Recognition of a Methylomonas plasmid stabilization protein by a nanobody

A lone aspartate stands among the basic and hydrophobic side chains of a mostly helical site on the plasmid stabilization protein of Methylomonas. The structures and binding effects described here are plausible, but all were computed rather than measured.

Target sequence: MVIWTPRARTDLKAIHDYIAQDSPLTAKRIIRELIQKTDSLLVSPYLGKKVPEFEQQELREIGVHSWRIIYQIKFNQAYVVTVVHKRRDFKNSDLSIDQ

Starting nanobody: EVQLLESGGGEVQPGGSLRLSCAASGFTFSRATMSWYRQAPGKQREWVSTIHSDGSTYYAESVKGRFTISRDNAKNTLYLQMSSLRAEDTAVYYCAALWHWIDFSNFDFELPAIYWGQGTLVTVKP

Here is the predicted structure of the unmutated complex.
Amino acid sequence: MVIWTPRARTDLKAIHDYIAQDSPLTAKRIIRELIQKTDSLLVSPYLGKKVPEFEQQELREIGVHSWRIIYQIKFNQAYVVTVVHKRRDFKNSDLSIDQ
Amino acid sequence: EVQLLESGGGEVQPGGSLRLSCAASGFTFSRATMSWYRQAPGKQREWVSTIHSDGSTYYAESVKGRFTISRDNAKNTLYLQMSSLRAEDTAVYYCAALWHWIDFSNFDFELPAIYWGQGTLVTVKP
């Protein structure tokens, strides 16, 4: 099971609304692609690469276009903690690791 | 109304090859993530391979380099090319489709629905 945390769902909405200013159709397509990219984590949670910024936190990532899907593995299940742009730095405060 | 129908199973000697097919209907095939699973007698169903709607492919370690997953969106058909077959590959092989319902009004989405075929038997004889 791939679990999307409240923070990750908020990130999807922000991404959607940003893109939708230019193209509502593109916004929906990108959101669907982000969600669909996590399908492989249902069967292979360790598929993503370790996140170089926070390696000791056992975070992993998979990419879609210019976005990074950041997730953590708990009980052999993927928990998507945030979705960030490739060019955006993120901090520990951007992570909901305890959720 | 989702239907997945596997074919191409059969008996083969070690080192042999088979190509499995899965004919799909009742959903937008080109937008679905498609997978192969297998279940050997007395064991749990295990993941074999996945092909994403964007064409990206993923394999279980036990089949990497021997199996190739592919899709033909014009024919709504999923394939698994199996080569260098071994006795441990003997199983019923299942086609699976993942389909997402997304509510864009509140960004609430359920777990993906997983649809299964009825399976095709692959037997690798000693």
């Amino acid at each position: 099971m791939v679990i999307w945390t409240p923070r990750a769902r908020t990130d999807l909405k922000a991404i959607h609304d940003y893109i939708a200013q230019d193209s509502p159709l593109t916004a929906k397509r990108i959101i669907r692609e982000l969600i669909q990219k996590t399908d492989s984590l249902l069967v292979s949670p360790y598929l993503g690469k370790k996140v170089p910024e926070f390696e000791q936190q056992e975070l992993r990532e998979i990419g879609v276009h210019s976005w990074r899907i950041i997730y953590q593995i708990k009980f052999n299940q993927a928990y998507v903690v945030t979705v960030v742009h490739k060019r955006r730095d993120f901090k520990n405060s951007d992570l909901s690791i305890d959720q | 109304e989702v239907q997945l129908l596997e074919s191409g199973g059969g008996e083969v000697q070690p080192g042999g090859s088979l190509r499995l097919s899965c004919a799909a209907s009742g959903f937008t095939f080109s937008r679905a993530t498609m997978s192969w699973y297998r279940q050997a007698p007395g064991k749990q169903r295990e993941w074999v391979s996945t092909i994403h709607s964007d064409g990206s492919t993923y394999y279980a370690e036990s089949v990497k380099g021997r199996f190739t997953i592919s899709r033909d969106n014009a024919k709504n058909t999923l394939y698994l090319q199996m080569s260098s077959l071994r006795a441990e590959d003997t199983a019923v092989y299942y086609c699976a489709a993942l389909w997402h319902w997304i509510d864009f009004s509140n960004f609430d989405f359920e777990l993906p629905a997983i649809y299964w075929g009825q399976g095709t038997l692959v037997t690798v004889k000693p």

That aspartate, Asp39, began with hydrogen bonds to the nanobody's Thr33 in CDR1 and His100 in CDR3. CDR2 lay against target Gln36, Lys37 and Ser40, while three CDR3 phenylalanines covered a surface that included target Trp4, Leu12, Ile31 and Ile35. Numbering is sequential along each chain, without an antibody scheme. Each step altered the reference, the best nanobody so far.

Step 1. With F104W in CDR3, predicted affinity was higher, and the variant became the reference. Tryptophan kept the phenylalanine's contacts with target His16, Lys28 and Ile31, and binder Trp99 newly met target Arg32. The larger ring probably covered this helical surface more fully.

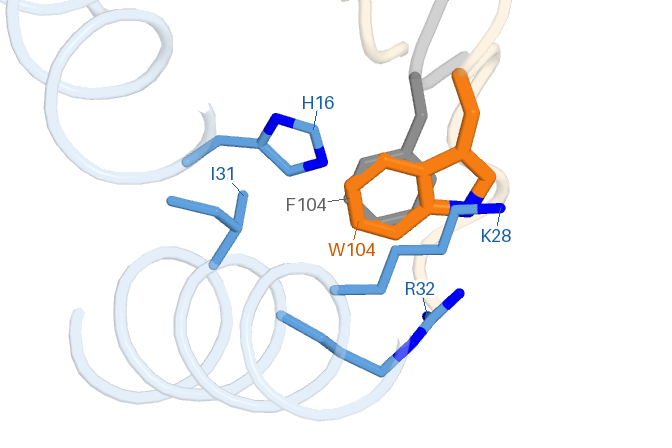
F104W beside target His16, Lys28, Ile31 and Arg32, with the old side chain gray, the new one orange and target residues blue. Only one of the repeated predictions is pictured each time, with dashes for its possible hydrogen bonds; the text counts only contacts that most of the models share.

Step 2. The CDR2 substitution T50L was predicted to be helpful and was carried forward. Threonine had only grazed target Val43, whereas leucine rested against target Ser40, perhaps filling space that the shorter side chain left open.

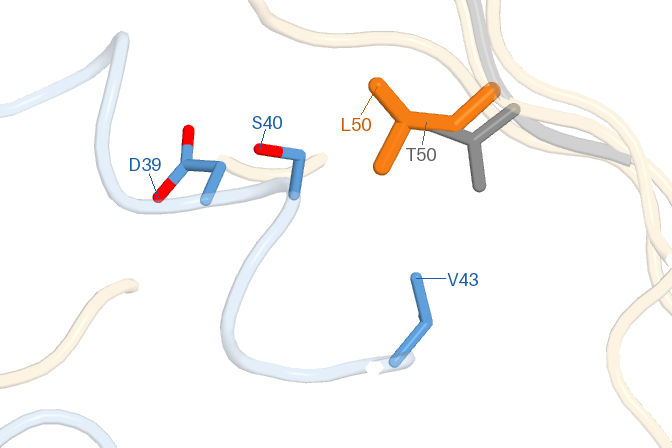
T50L near target Asp39, Ser40 and Val43.

Step 3. L111R in CDR3 left predicted affinity about the same and was not kept. Both side chains lay against target Met1, suggesting that this spot at the chain's end could accommodate a charge.

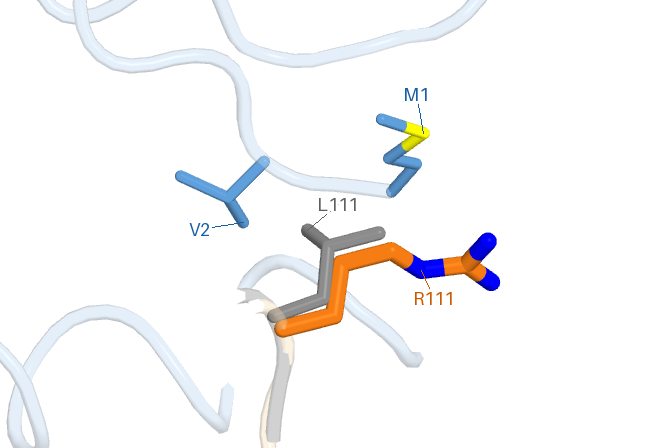
L111R beside target Met1 and Val2.

Step 4. Together, W104F and P112N in CDR3 were predicted to be harmful. The restored phenylalanine touched target His16 and Arg32 as well as Lys28 and Ile31, while position 112 moved from target Leu42 to Met1. Binder Trp99 lost target Arg32, and binder Ser56 its hydrogen bond to target Lys37. Neither substitution could be blamed alone.

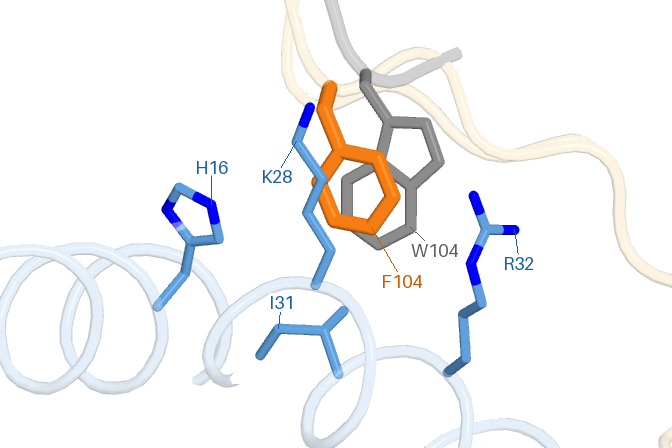
W104F among target His16, Lys28, Ile31 and Arg32.

Step 5. F109L in CDR3 gave lower predicted affinity. The ring had nestled among target Trp4, Arg9, Leu12 and Ile35. Leucine gained a backbone hydrogen bond to Arg9 but no longer reached Leu12, so poorer filling of this hydrophobic patch was a plausible cause.

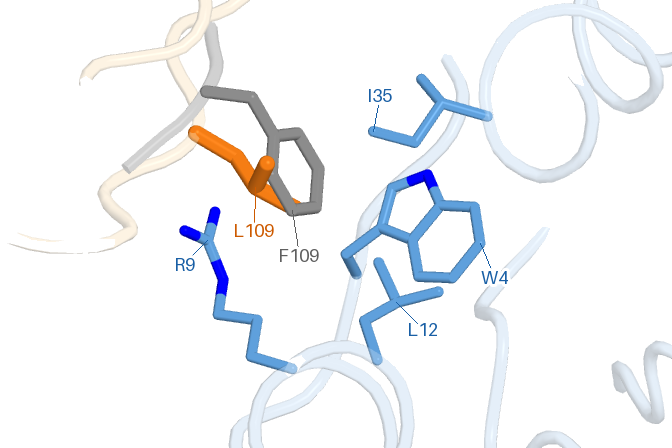
F109L among target Trp4, Arg9, Leu12 and Ile35.

Step 6. The CDR3 substitution F107I was predicted to be harmless, and the reference stood. Isoleucine retained target Leu12, Lys13 and His16 while giving up Ile31. Neither that contact nor an aromatic ring seemed essential here.

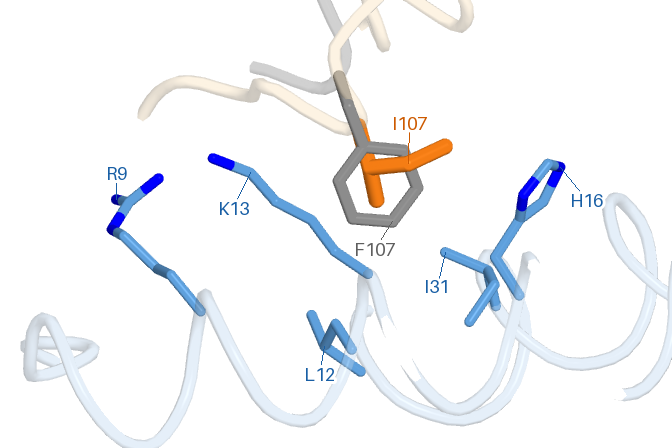
F107I with target Arg9, Leu12, Lys13, His16 and Ile31.

Step 7. For F109Y, predicted affinity was lower. Tyrosine met the same target residues as phenylalanine, Trp4, Arg9, Leu12 and Ile35, so the contacts did not explain the loss. Burying a hydroxyl without a partner may have been costly.

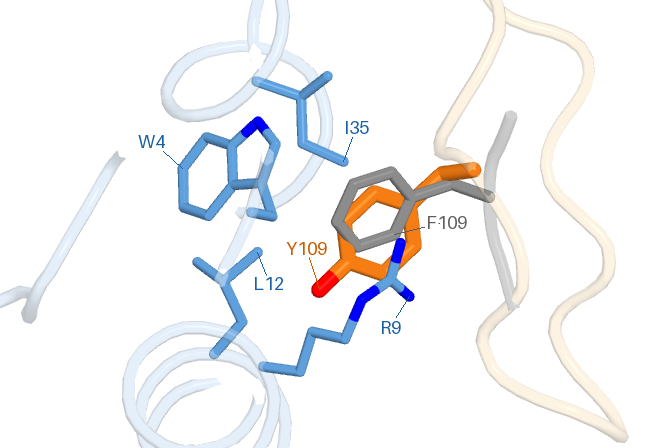
F109Y against target Trp4, Arg9, Leu12 and Ile35.

Step 8. T33A in CDR1 was predicted to be harmful. Threonine had both pressed against target Asp39 and hydrogen-bonded to it, whereas alanine scarcely reached it. A carboxylate at an interface needs donors in place of displaced water, which probably explained the hydroxyl's value.

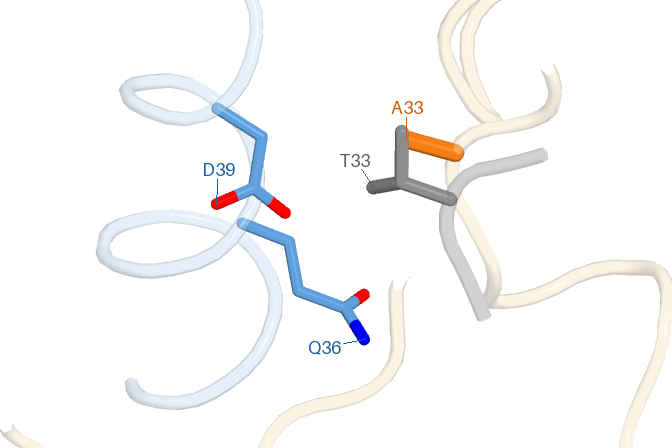
T33A near target Gln36 and Asp39.

Step 9. With F109G, predicted affinity was far lower. Glycine only brushed target Val2, Ile3, Trp4 and Arg9, and lost Leu12 and Ile35 entirely. Binder Trp104 and Phe107 shifted their contacts, but apparently could not offset the missing side chain and a more flexible loop.

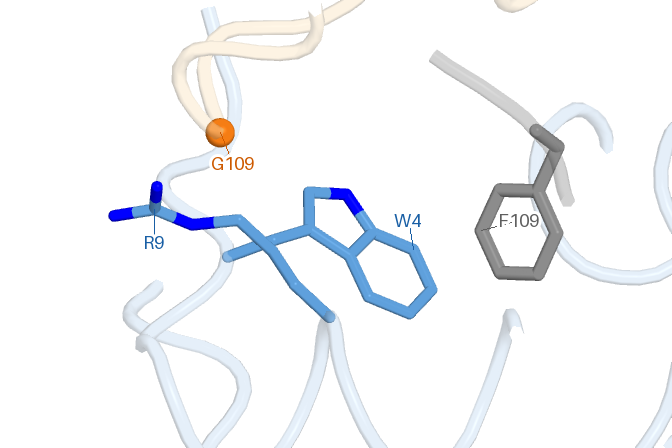
F109G near target Trp4 and Arg9, with the old binder laid onto the new pose.

Step 10. The CDR3 pair H100M and W104D was predicted to be very harmful. Methionine kept contact with target Ile35 but lacked histidine's hydrogen bond to Asp39. Aspartate formed a salt bridge with target Lys28 but gave up tryptophan's packing against Ile31. Either loss could have outweighed the new charge pair.

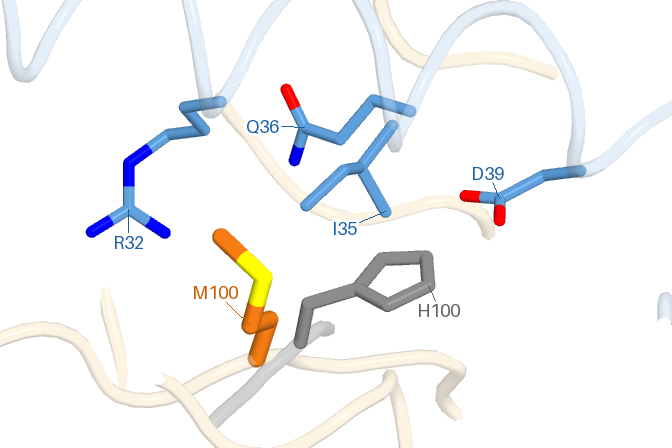
H100M beside target Arg32, Ile35, Gln36 and Asp39.

Step 11. Combining I102L and L111H in CDR3 lowered predicted affinity. Position 102 kept target Arg32 and added Ile35, position 111 stayed on target Met1, and binder Glu110 gained a salt bridge to target Arg9. These contacts offered no explanation for the decline.

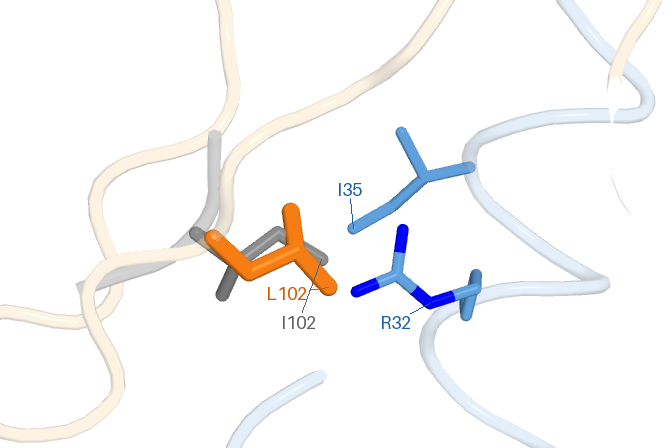
I102L against target Arg32 and Ile35.

Step 12. S56V in CDR2 was predicted to be harmless but was not retained. Valine could not reproduce serine's hydrogen bond to target Lys37 and hardly touched that residue, implying that the bond contributed little.

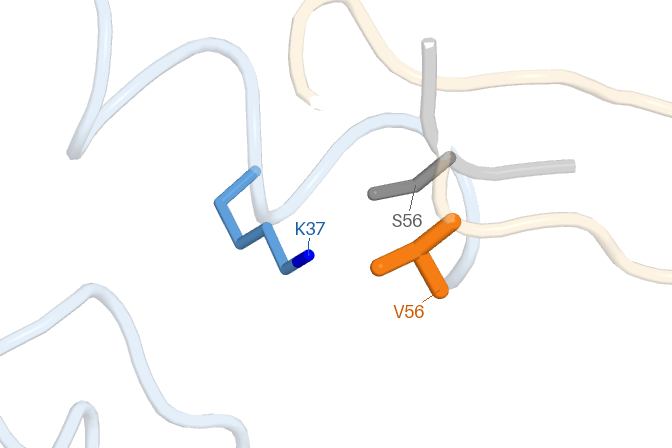
S56V near target Lys37.

Step 13. When F107L and F109L were made together, predicted affinity was lower. Position 107 lost target Ile31, while position 109 lost target Leu12 and exchanged packing against Arg9 for a backbone hydrogen bond. Since F109L alone had been unfavorable, it may have accounted for the result.

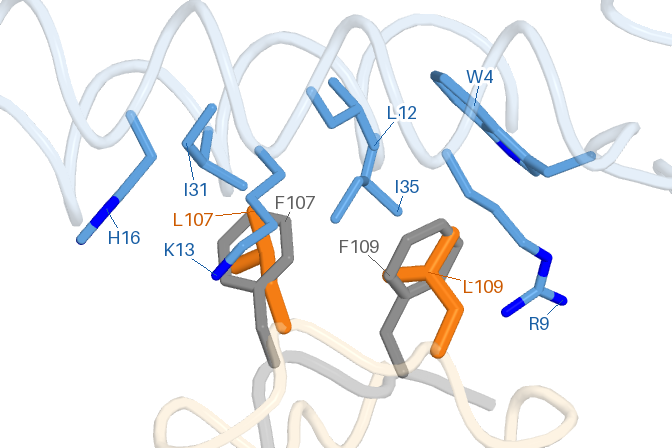
F107L and F109L with target Trp4, Arg9, Leu12, Lys13, His16, Ile31 and Ile35.

Step 14. Y58F in CDR2 with F107Y left predicted affinity essentially unchanged, and the reference stayed. Position 58 still lay against target Ser40 and Leu47. Binder Tyr107 lost target Ile31 but gained a hydrogen bond to His16 and a backbone one to Arg9, with no evident net benefit.

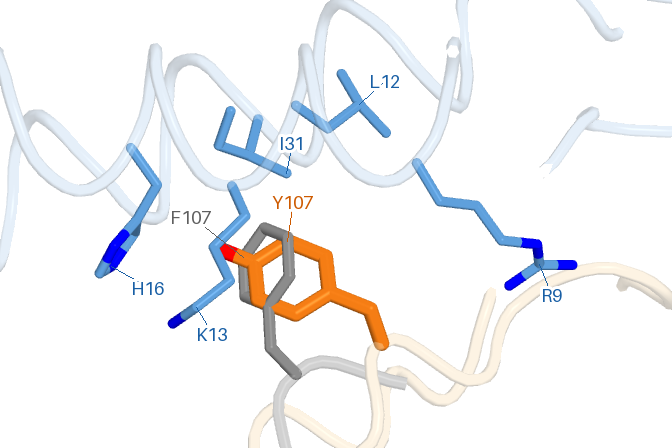
F107Y beside target Arg9, Leu12, Lys13, His16 and Ile31.

Step 15. S56E was predicted to be neutral and was not adopted. A salt bridge replaced the hydrogen bond to target Lys37. Serine, valine and glutamate thus fared alike, perhaps because water competed well for this lysine.

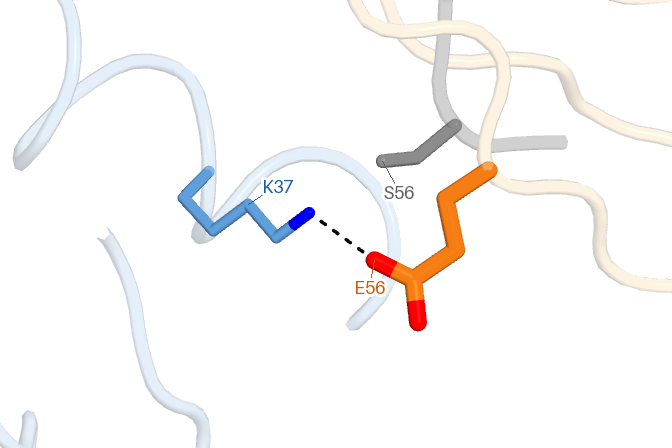
S56E beside target Lys37.

Step 16. After F107W, predicted affinity was about level, and phenylalanine remained in the reference. Tryptophan covered target Leu12, Lys13, His16 and Ile31 as before and added a backbone hydrogen bond to Arg9. This helical face seemed to accept bulky side chains of several shapes.

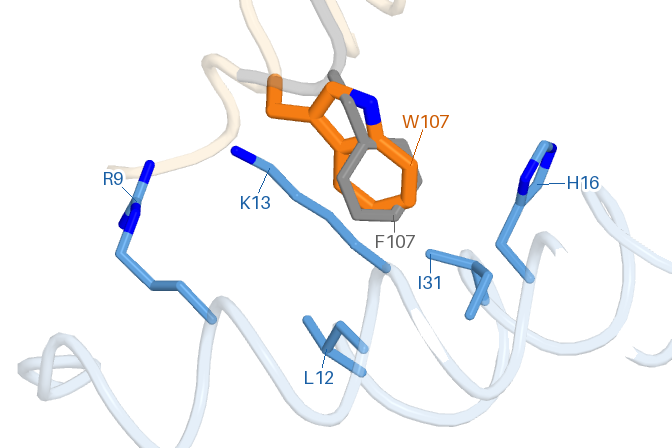
F107W against target Arg9, Leu12, Lys13, His16 and Ile31.

Step 17. With F109L and P112N together, predicted affinity was far higher, and the variant became the reference. Position 109 surrendered its hydrophobic packing for a backbone hydrogen bond to target Arg9. Position 112 left target Leu42 and hydrogen-bonded to the backbone of target Val2. Elsewhere, binder Tyr58 gained a hydrogen bond to target Ser40, and binder Asp54 lost its salt bridge to target Lys37. Only P112N separated this variant from that of step 5, so asparagine was predicted to help alongside Leu109, although it was never tried alone. Removing proline's constraint may have let CDR3 settle differently.

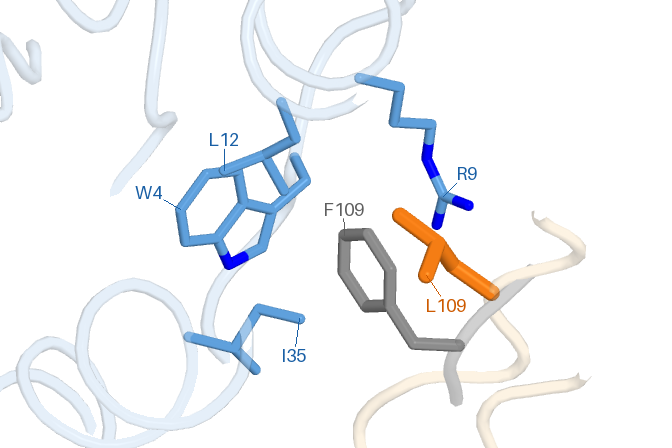
F109L with target Trp4, Arg9, Leu12 and Ile35.

Step 18. I102H with L109F was predicted to be very harmful, and both were discarded. Isoleucine had lightly touched target Arg32 and Ile35, whereas histidine found no stable partner. Phenylalanine lost the backbone bond to target Arg9 and recovered only Ile35 from its former patch, while binder Trp104 lost target Arg32. The ring may no longer have suited the loop, but the two effects were not separated.

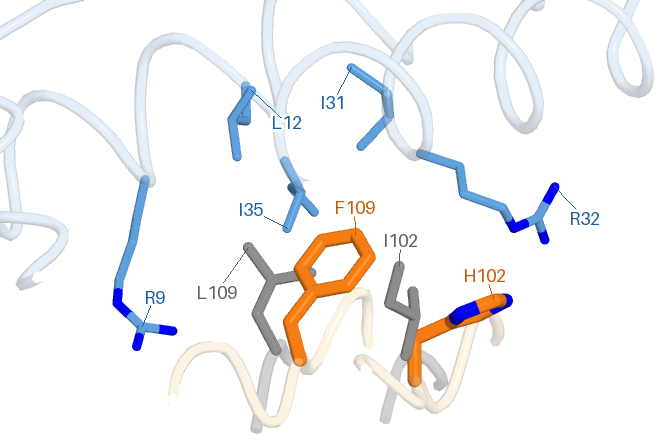
L109F and I102H near target Arg9, Leu12, Ile31, Arg32 and Ile35.

The best design was that of step 17, carrying T50L, F104W, F109L and P112N. Its predicted affinity was far higher than that of the start, and its interface was modelled with confidence.

Final nanobody: EVQLLESGGGEVQPGGSLRLSCAASGFTFSRATMSWYRQAPGKQREWVSLIHSDGSTYYAESVKGRFTISRDNAKNTLYLQMSSLRAEDTAVYYCAALWHWIDWSNFDLELNAIYWGQGTLVTVKP

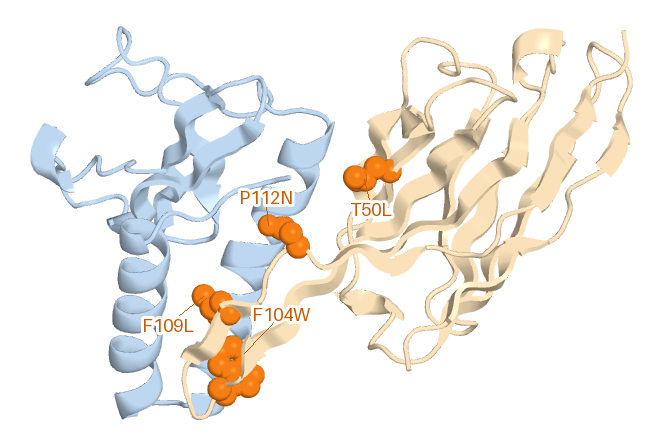
The whole final complex, with the target pale blue, the binder pale orange and side chains that differ from the start as orange spheres.

Against this target, the predictions favored hydrogen-bonding partners for Asp39, supplied by binder Thr33 and His100, with broad hydrophobic cover nearby. They preferred tryptophan at binder position 104, over target Lys28 and Ile31, and leucine at position 50, near target Ser40 and Val43. Position 107 accepted varied bulky side chains over target Leu12, Lys13 and His16, while added charges at binder positions 56 and 111 brought no gain.

Binder positions 109 and 112 were best chosen together. With Pro112, the predictions favored phenylalanine at 109 over leucine, tyrosine and especially glycine. They favored Leu109 with Asn112 much more, an arrangement in which the asparagine bonded to the target backbone and binder Leu111 took over the cover of target Trp4, Arg9 and Ile35. They argued against leaving that patch bare, removing the partners of target Asp39, or counting on a new salt bridge to repay lost packing.